# Substitutions in a minibinder against a Dysgonomonas NifX family protein

Target, an Fe-Mo cluster-binding NifX family protein: MNKIIAILTKKGLLSNDIQEDADLNIFKLEEDKVVGYEKVKIENKEHSHFFTLLRNKKINLLYIDTLANDLQHLIEKFGITIRFKEECDDDKFLNAFIFS

Starting minibinder: MEKKITIIVDGFKEELLDFLIALIIGILAYNYGLKSPEDLESYPIEDTDKYLIINYKYIDENGDLIYPYPPMYKVGKDPDNFKPGENKIIIRLN

Here is the predicted structure of the unmutated complex.
Amino acid sequence: MNKIIAILTKKGLLSNDIQEDADLNIFKLEEDKVVGYEKVKIENKEHSHFFTLLRNKKINLLYIDTLANDLQHLIEKFGITIRFKEECDDDKFLNAFIFS
Amino acid sequence: MEKKITIIVDGFKEELLDFLIALIIGILAYNYGLKSPEDLESYPIEDTDKYLIINYKYIDENGDLIYPYPPMYKVGKDPDNFKPGENKIIIRLN
């Protein structure tokens, strides 16, 4: 089963909302193992551009610190799961990849 | 068969070294249960046959082969997949 997980970071931490020059860290998983990685810099913080990026990269799960409610609802409506920082205390995946 | 992990870096630069090391350590820790990043650096060769010493190198815009620090990590490039301004890092496990 293929799964594509994204972590939005700025300065090595989960991003508060969408920020210019944040990094979208995209991980491809096969059978629960990372088999691929790609990083995309956020150059345009408009919600429509971010949403389009997530769909184009076929993201299934997004890790982020906070997100505006209207964008959250849009993203979730299209089947993308969001995990916020407060939900991630024991998340083995996030803990392996938070960069400082 | 052989397991591969593909990392695509757009426009590799030496500033990405620490990031790449942390990324590779994170992938190996998540996939194979390494206890800490120091397990890779201080004892990088395990008896498990699933571990590779990772060094990296890249080709600059002039075609010259550059060996960035640190030498403890080796990253194999696949010449058939190289593109200008892009470096691919392929980690093969036994």
């Amino acid at each position: 089963m293929n799964k594509i997980i994204a972590i939005l970071t700025k300065k090595g931490l989960l991003s508060n909302d969408i920020q210019e020059d944040a990094d979208l860290n995209i991980f491809k998983l096969e059978e629960d193992k990372v088999v691929g990685y790609e990083k995309v810099k956020i150059e345009n913080k408009e919600h429509s551009h971010f949403f389009t990026l997530l769909r184009n990269k076929k993201i299934n799960l997004l890790y982020i610190d906070t997100l505006a409610n209207d964008l959250q609802h849009l993203i979730e409506k299209f089947g993308i799961t969001i995990r916020f920082k407060e939900e991630c205390d024991d998340d083995k995946f996030l803990n392996a990849f938070i960069f400082s | 068969m052989e397991k591969k992990i593909t990392i695509i870096v757009d426009g590799f630069k030496e500033e990405l070294l620490d990031f790449l090391i942390a990324l590779i350590i994170g992938i190996l820790a998540y996939n194979y249960g390494l206890k800490s990043p120091e397990d890779l650096e201080s004892y990088p060769i395990e008896d498990t046959d699933k571990y590779l010493i990772i060094n990296y190198k890249y080709i600059d815009e002039n075609g010259d082969l550059i060996y960035p620090y640190p030498p403890m990590y080796k990253v194999g490039k696949d010449p058939d997949n190289f593109k200008p301004g892009e470096n691919k890092i392929i980690i093969r496990l036994n």

The target site comprised strand residues F27, L29 and K33 through K39, loop residue D32, and helical residues K92, F93, A96 and F97. The binder's first strand initially paired with target V35 and Y37, and its first helix lay against target V34 and nearby aromatic rings. All structures and binding outcomes were computed rather than measured. Each trial modified the parent sequence, the best design up to that point.

## K4A+A22V

Binder K4 grazed target V35, and binder A22 grazed target F99. The variant was predicted to be a weaker binder than the parent sequence. No reliable pose emerged, which such marginal contacts did not explain.

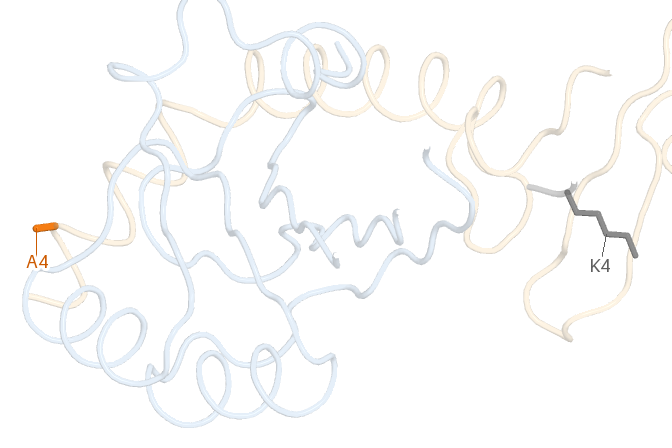
K4A on the parent pose, with no target residue near enough to draw; close-ups show old side chains gray, new ones orange and target residues blue. These views use one predicted model apiece and draw its polar contacts as dashes; the text counts only contacts that most of the models share.

## F19E+Y30F+P70V+Y73F

Binder F19 packed against target Y37 and F99, and binder Y30 against target V34, F93 and F97; binder P70 and Y73 made no steady contact. The variant showed greatly improved predicted binding and became the parent sequence.

Binder E19 formed a salt bridge with target K39, while F30 added contacts with target L29 and K92. The pose shifted: the binder's fifth strand replaced the first as the pairing partner, with I90 bonding to the target backbone at V35 and Y37. Charge pairing and a more hydrophobic ring plausibly helped, although no substitution was isolated.

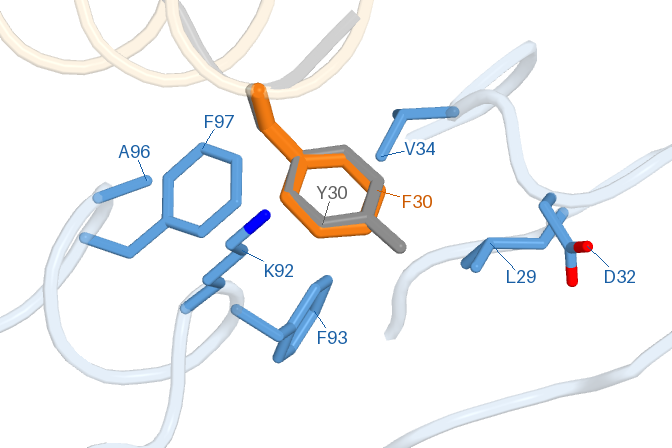
Y30F with target L29, V34, K92, F93 and F97.

## I27T+F30V+N31Y+I91N

Binder I27, F30 and N31 surrounded target V34, with N31 hydrogen-bonding to its backbone, and binder I91 packed against target Y37. The modelled complex appeared far less stable than that of the parent sequence. It had no dependable pose, perhaps because hydrophobic bulk and a hydrogen-bonding amide were removed together.

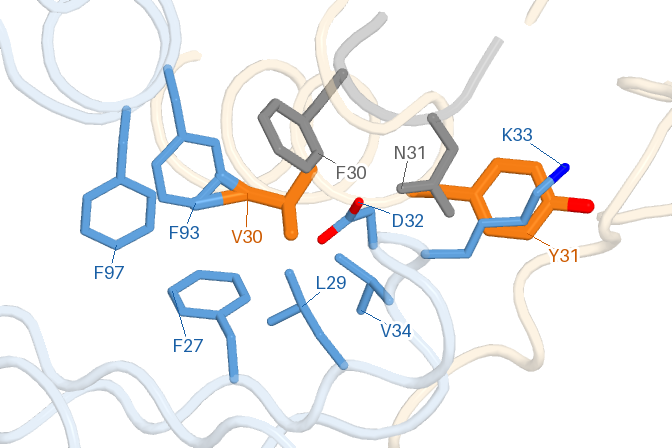
F30V+N31Y with target L29, K33, V34, F93 and F97.

## I27E

Binder I27 rested on target V34 and F97. The I27E variant was predicted to be a much weaker binder than the parent sequence. It could not be placed confidently, probably because burying a carboxylate between nonpolar side chains costs hydration without supplying a partner charge.

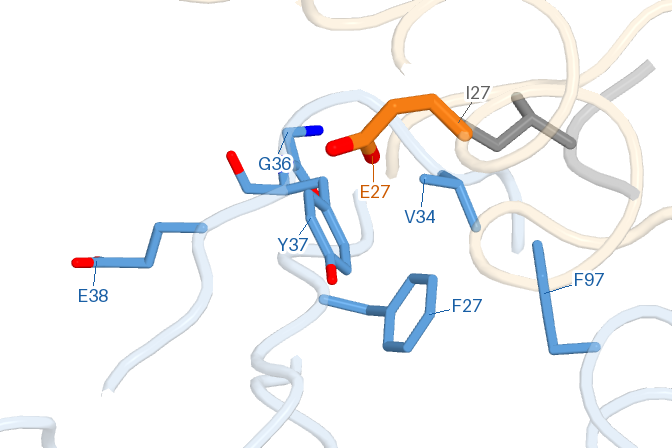
I27E on the parent pose, with target F27, V34, Y37 and F97.

## I90G

Binder I90 made backbone hydrogen bonds with target V35 and Y37. The variant showed sharply reduced predicted binding and had no reliable pose. Glycine can make the same bonds, but its flexibility may have undermined a strand that β-branched isoleucine held extended.

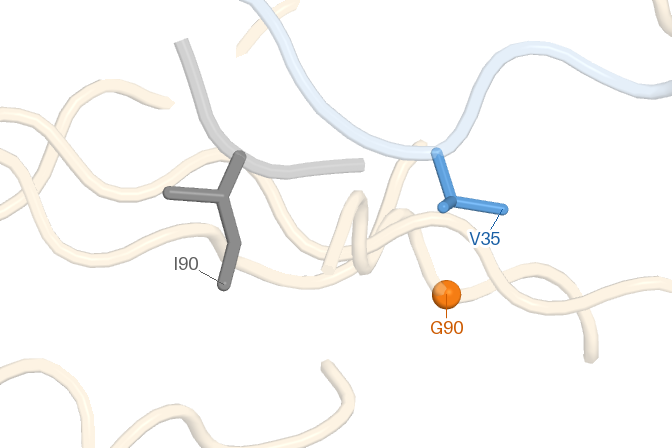
I90G on the parent pose, beside target V35.

## N94K

The binder's terminal N94 lightly touched target K39. Carrying N94K, the modelled complex appeared far less stable than that of the parent sequence. Binder K94 made no steady contact, and the pose shifted, with binder I8 pairing to target Y37 and the I89 and I90 contacts lost. Repulsion from target K39 may have contributed.

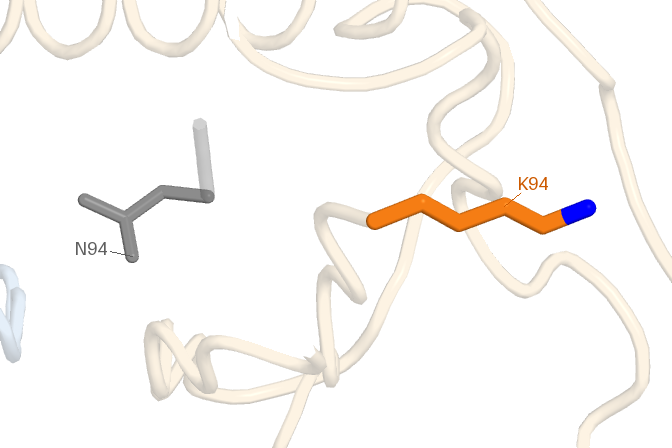
N94K with the parent laid onto the new pose, and no target residue near enough to draw.

## R92M+L93P

Binder R92 bonded to the backbone of target Y37 and packed against target E38, while binder L93 grazed target Y37. The variant was predicted to bind more weakly than the parent sequence. Binder M92 kept the backbone bond but lost target E38, and P93 made no steady contact. Removing a positive charge near glutamate, or putting proline in a strand, could have been responsible.

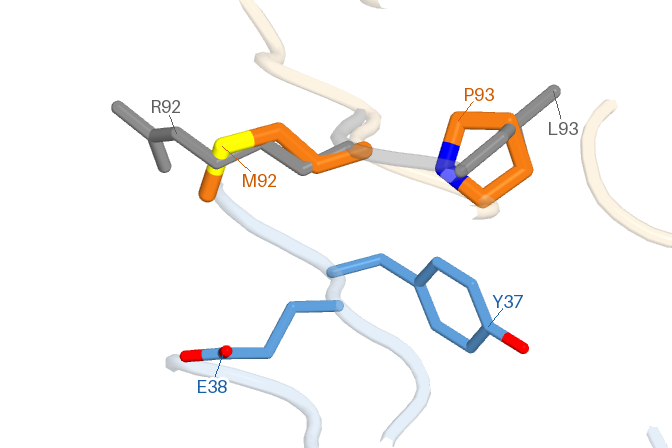
R92M+L93P with target Y37 and E38.

## L23Q+I90S+R92M+L93Y

Binder L23 packed against target F27, Y37 and F97, while binder I90, R92 and L93 ran along the target strand. The variant showed greatly reduced predicted binding. In a shifted pose, binder Q23 retained only target Y37, S90 and M92 lost the strand pairing, and Y93 grazed target K33 and V34. Helix packing and pairing probably suffered together.

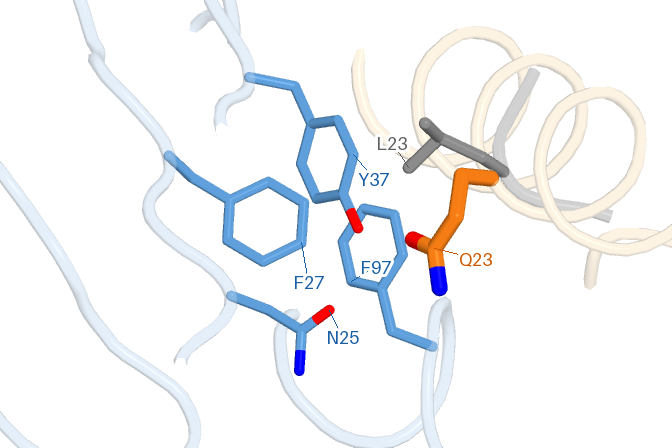
L23Q with target F27, Y37 and F97.

## N62D

Binder N62 lay in a loop without steady target contact. Carrying N62D, the modelled complex appeared more stable, and this variant became the parent sequence. Binder D62 made no steady contact either, leaving the gain unexplained.

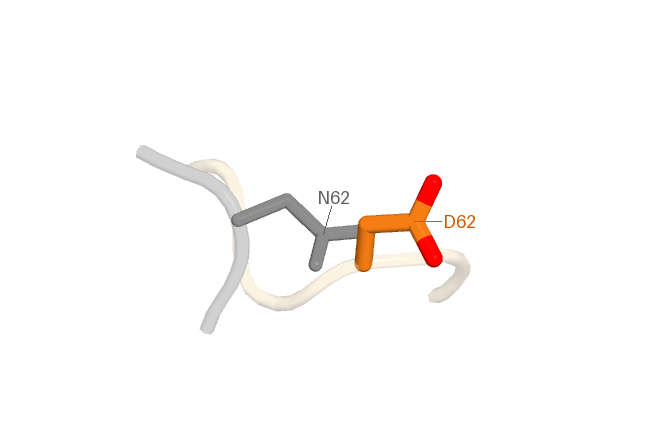
N62D with the parent laid onto the new pose, and no target residue near enough to draw.

## I27F+F30Y+P84R+I91N

Binder I27 and F30 shared target V34 and F97, binder P84 grazed target E30, and binder I91 contacted target Y37. The variant was predicted to be a far weaker binder than the parent sequence, and its placement was uncertain. Crowding at binder position 27 or polarity at 91 may have mattered; tyrosine at 30 had been accommodated in the starting design.

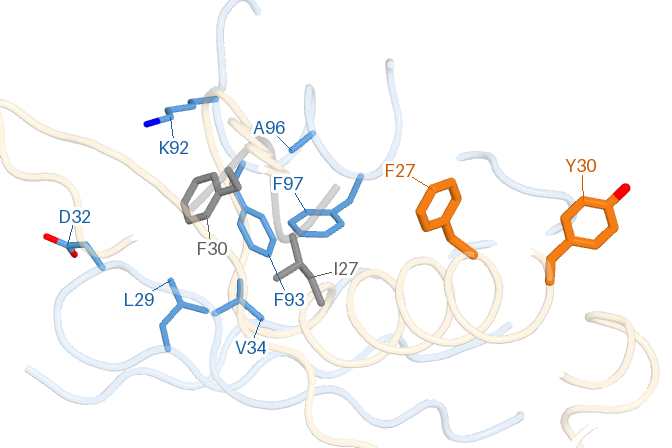
I27F+F30Y on the parent pose, with target V34, K92, F93 and F97.

## G26L+I90H

Binder G26 lay just against target A96 and F97, and binder I90 paired with the target strand. The variant showed reduced predicted binding. Binder H90 preserved the pairing and L26 reached target F97 and F99, but binder L23 lost target F27 and F97. The added bulk may have displaced existing packing.

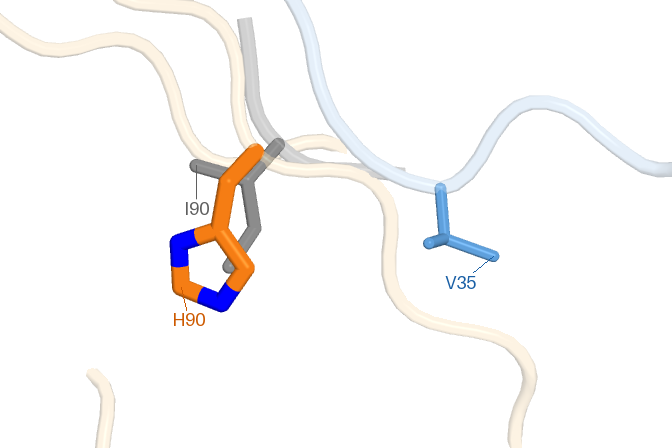
I90H beside target V35.

## P68V+E86D

Neither binder P68, in the fourth strand, nor binder E86, in a loop, touched the target steadily. The modelled complex appeared more stable, and the variant became the parent sequence. Neither new residue made steady contact, and binder N31 lost a backbone hydrogen bond to target K33. The contacts did not explain the gain, though valine generally suits strands better than proline.

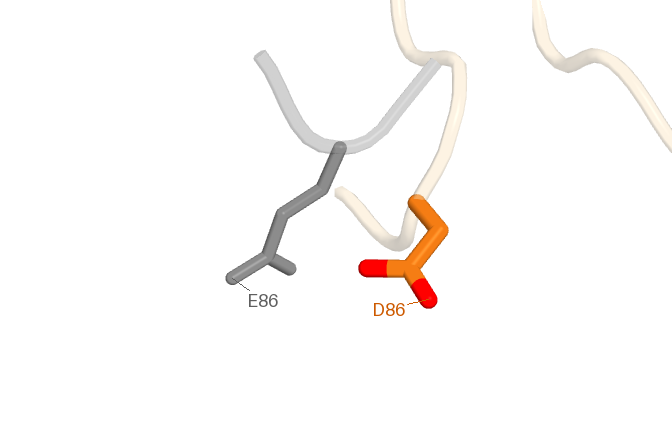
E86D, with no target residue near enough to draw.

## P44K

Binder P44 occupied a loop with no steady target contact. The variant was predicted to bind about as well as the parent sequence, which was retained. Binder K44 likewise stayed off the interface, consistent with a tolerant position.

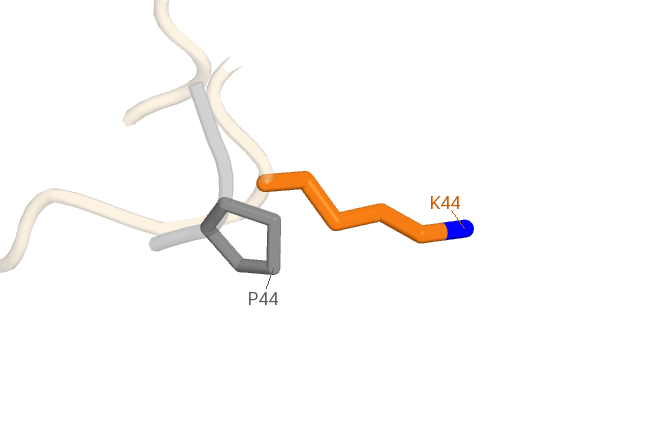
P44K, with no target residue near enough to draw.

## L93I

Binder L93 only brushed target Y37. The L93I variant showed reduced predicted binding. Binder I93 packed more fully against that tyrosine, so the contacts offered no explanation for the loss.

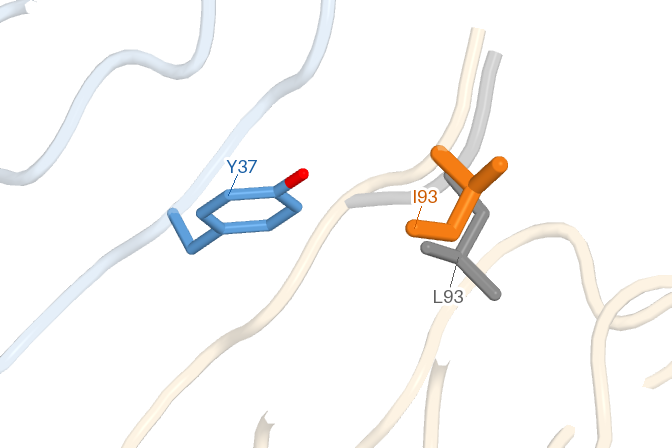
L93I beside target Y37.

## E19R+I89A+I90Y+R92S

Binder E19 formed the salt bridge with target K39, I89 packed against target V35, and I90 and R92 paired with the target strand. The modelled complex appeared less stable than that of the parent sequence. The strand contacts survived, and binder L93 packed against target Y37, but binder R19 brought a positive charge close to target K39. Repulsion was a plausible cause, though it was not tested alone.

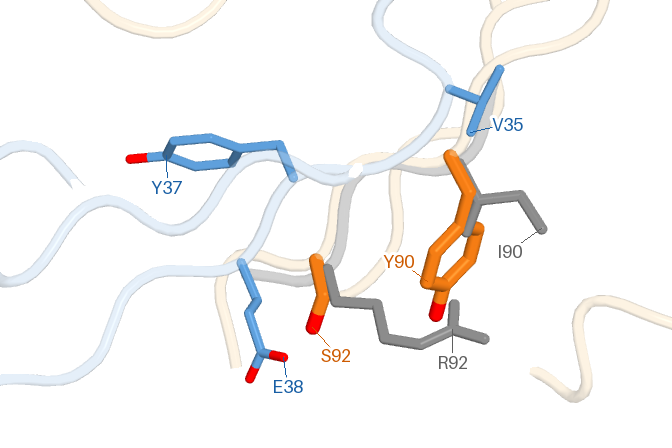
I90Y+R92S with target V35, Y37 and E38.

## E19W+L23F

Binder E19 paired with target K39, and binder L23 nestled among target F27, Y37 and F97. The variant was predicted to be a much weaker binder than the parent sequence. No dependable pose was found; the substitutions removed the salt bridge and may have overfilled the aromatic patch.

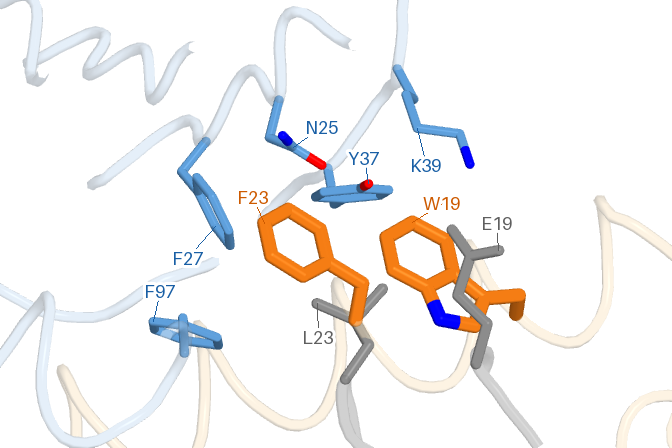
E19W+L23F on the parent pose, with target F27, Y37, K39 and F97.

## G26F+N31I+I91L+L93T

Binder G26 skimmed target A96 and F97, binder N31 bonded to the backbone of target V34, and binder I91 and L93 touched target Y37, the latter lightly. The variant showed greatly reduced predicted binding and lacked a reliable pose. Crowding at binder position 26 and loss of the N31 amide were possible causes.

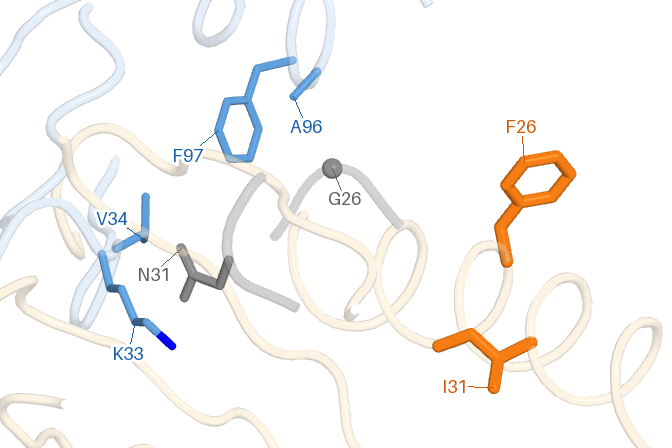
G26F+N31I on the parent pose, with target K33, V34, A96 and F97.

## G26F+F30R+K88M+I89W

Binder G26 and F30 both touched target A96 and F97, with F30 also covering target V34, K92 and F93. Binder K88 grazed target V35, and binder I89 packed against it. The modelled complex appeared far less stable than that of the parent sequence and had no well-defined pose. Arginine probably suited the largely nonpolar patch poorly, and the new aromatic rings may have clashed.

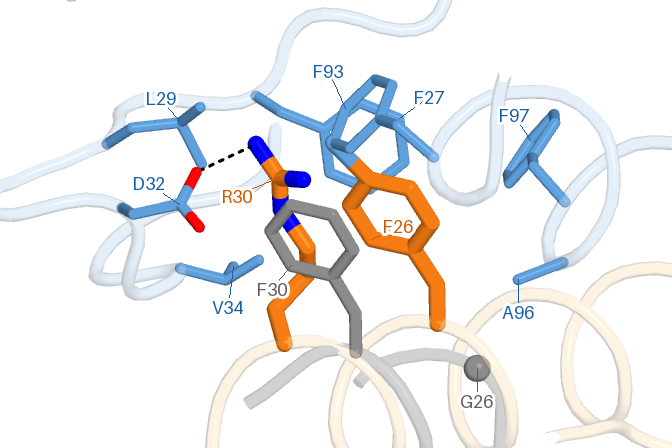
G26F+F30R on the parent pose, with target V34, F93, A96 and F97.

## The resulting design

The best design carried F19E+Y30F+N62D+P68V+P70V+Y73F+E86D. It had a confidently modelled interface and was predicted to bind far better than the starting design.

Final sequence: MEKKITIIVDGFKEELLDELIALIIGILAFNYGLKSPEDLESYPIEDTDKYLIINYKYIDEDGDLIYVYVPMFKVGKDPDNFKPGDNKIIIRLN

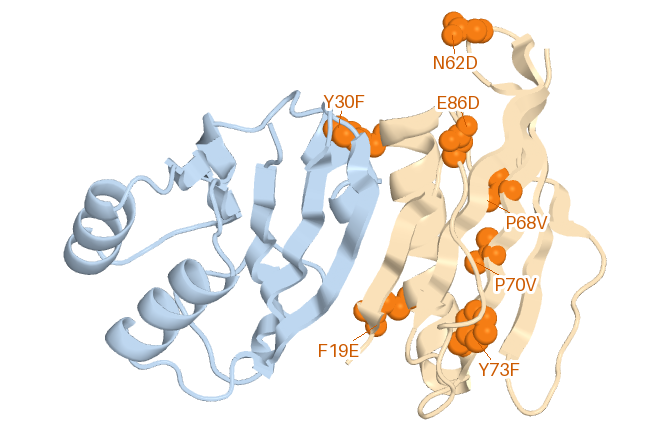
The final complex, with the target pale blue, the binder pale orange and side chains differing from the start as orange spheres.

## What the predictions favored

The predictions favored a binder that paired a strand with target V35 and Y37 and covered the adjoining hydrophobic surface with a helix. On the helix, they favored aliphatic L23 and I27 against target F27, V34, Y37 and F97, and aromatic F30 near target F93. Binder N31 supplied an amide for the backbone of target V34, and acidic E19 complemented target K39. On the strand, they favored isoleucines at binder positions 89 to 91, followed by R92 beside target E38.

The clearest changes to avoid, each tested alone, were a negative charge at binder position 27, glycine at 90 and lysine at 94. Bulk at position 26 and a positive charge at 19 also appeared unfavorable, though only in combinations. Added contact did not ensure better predicted binding, and some gains came from positions with no steady target contact.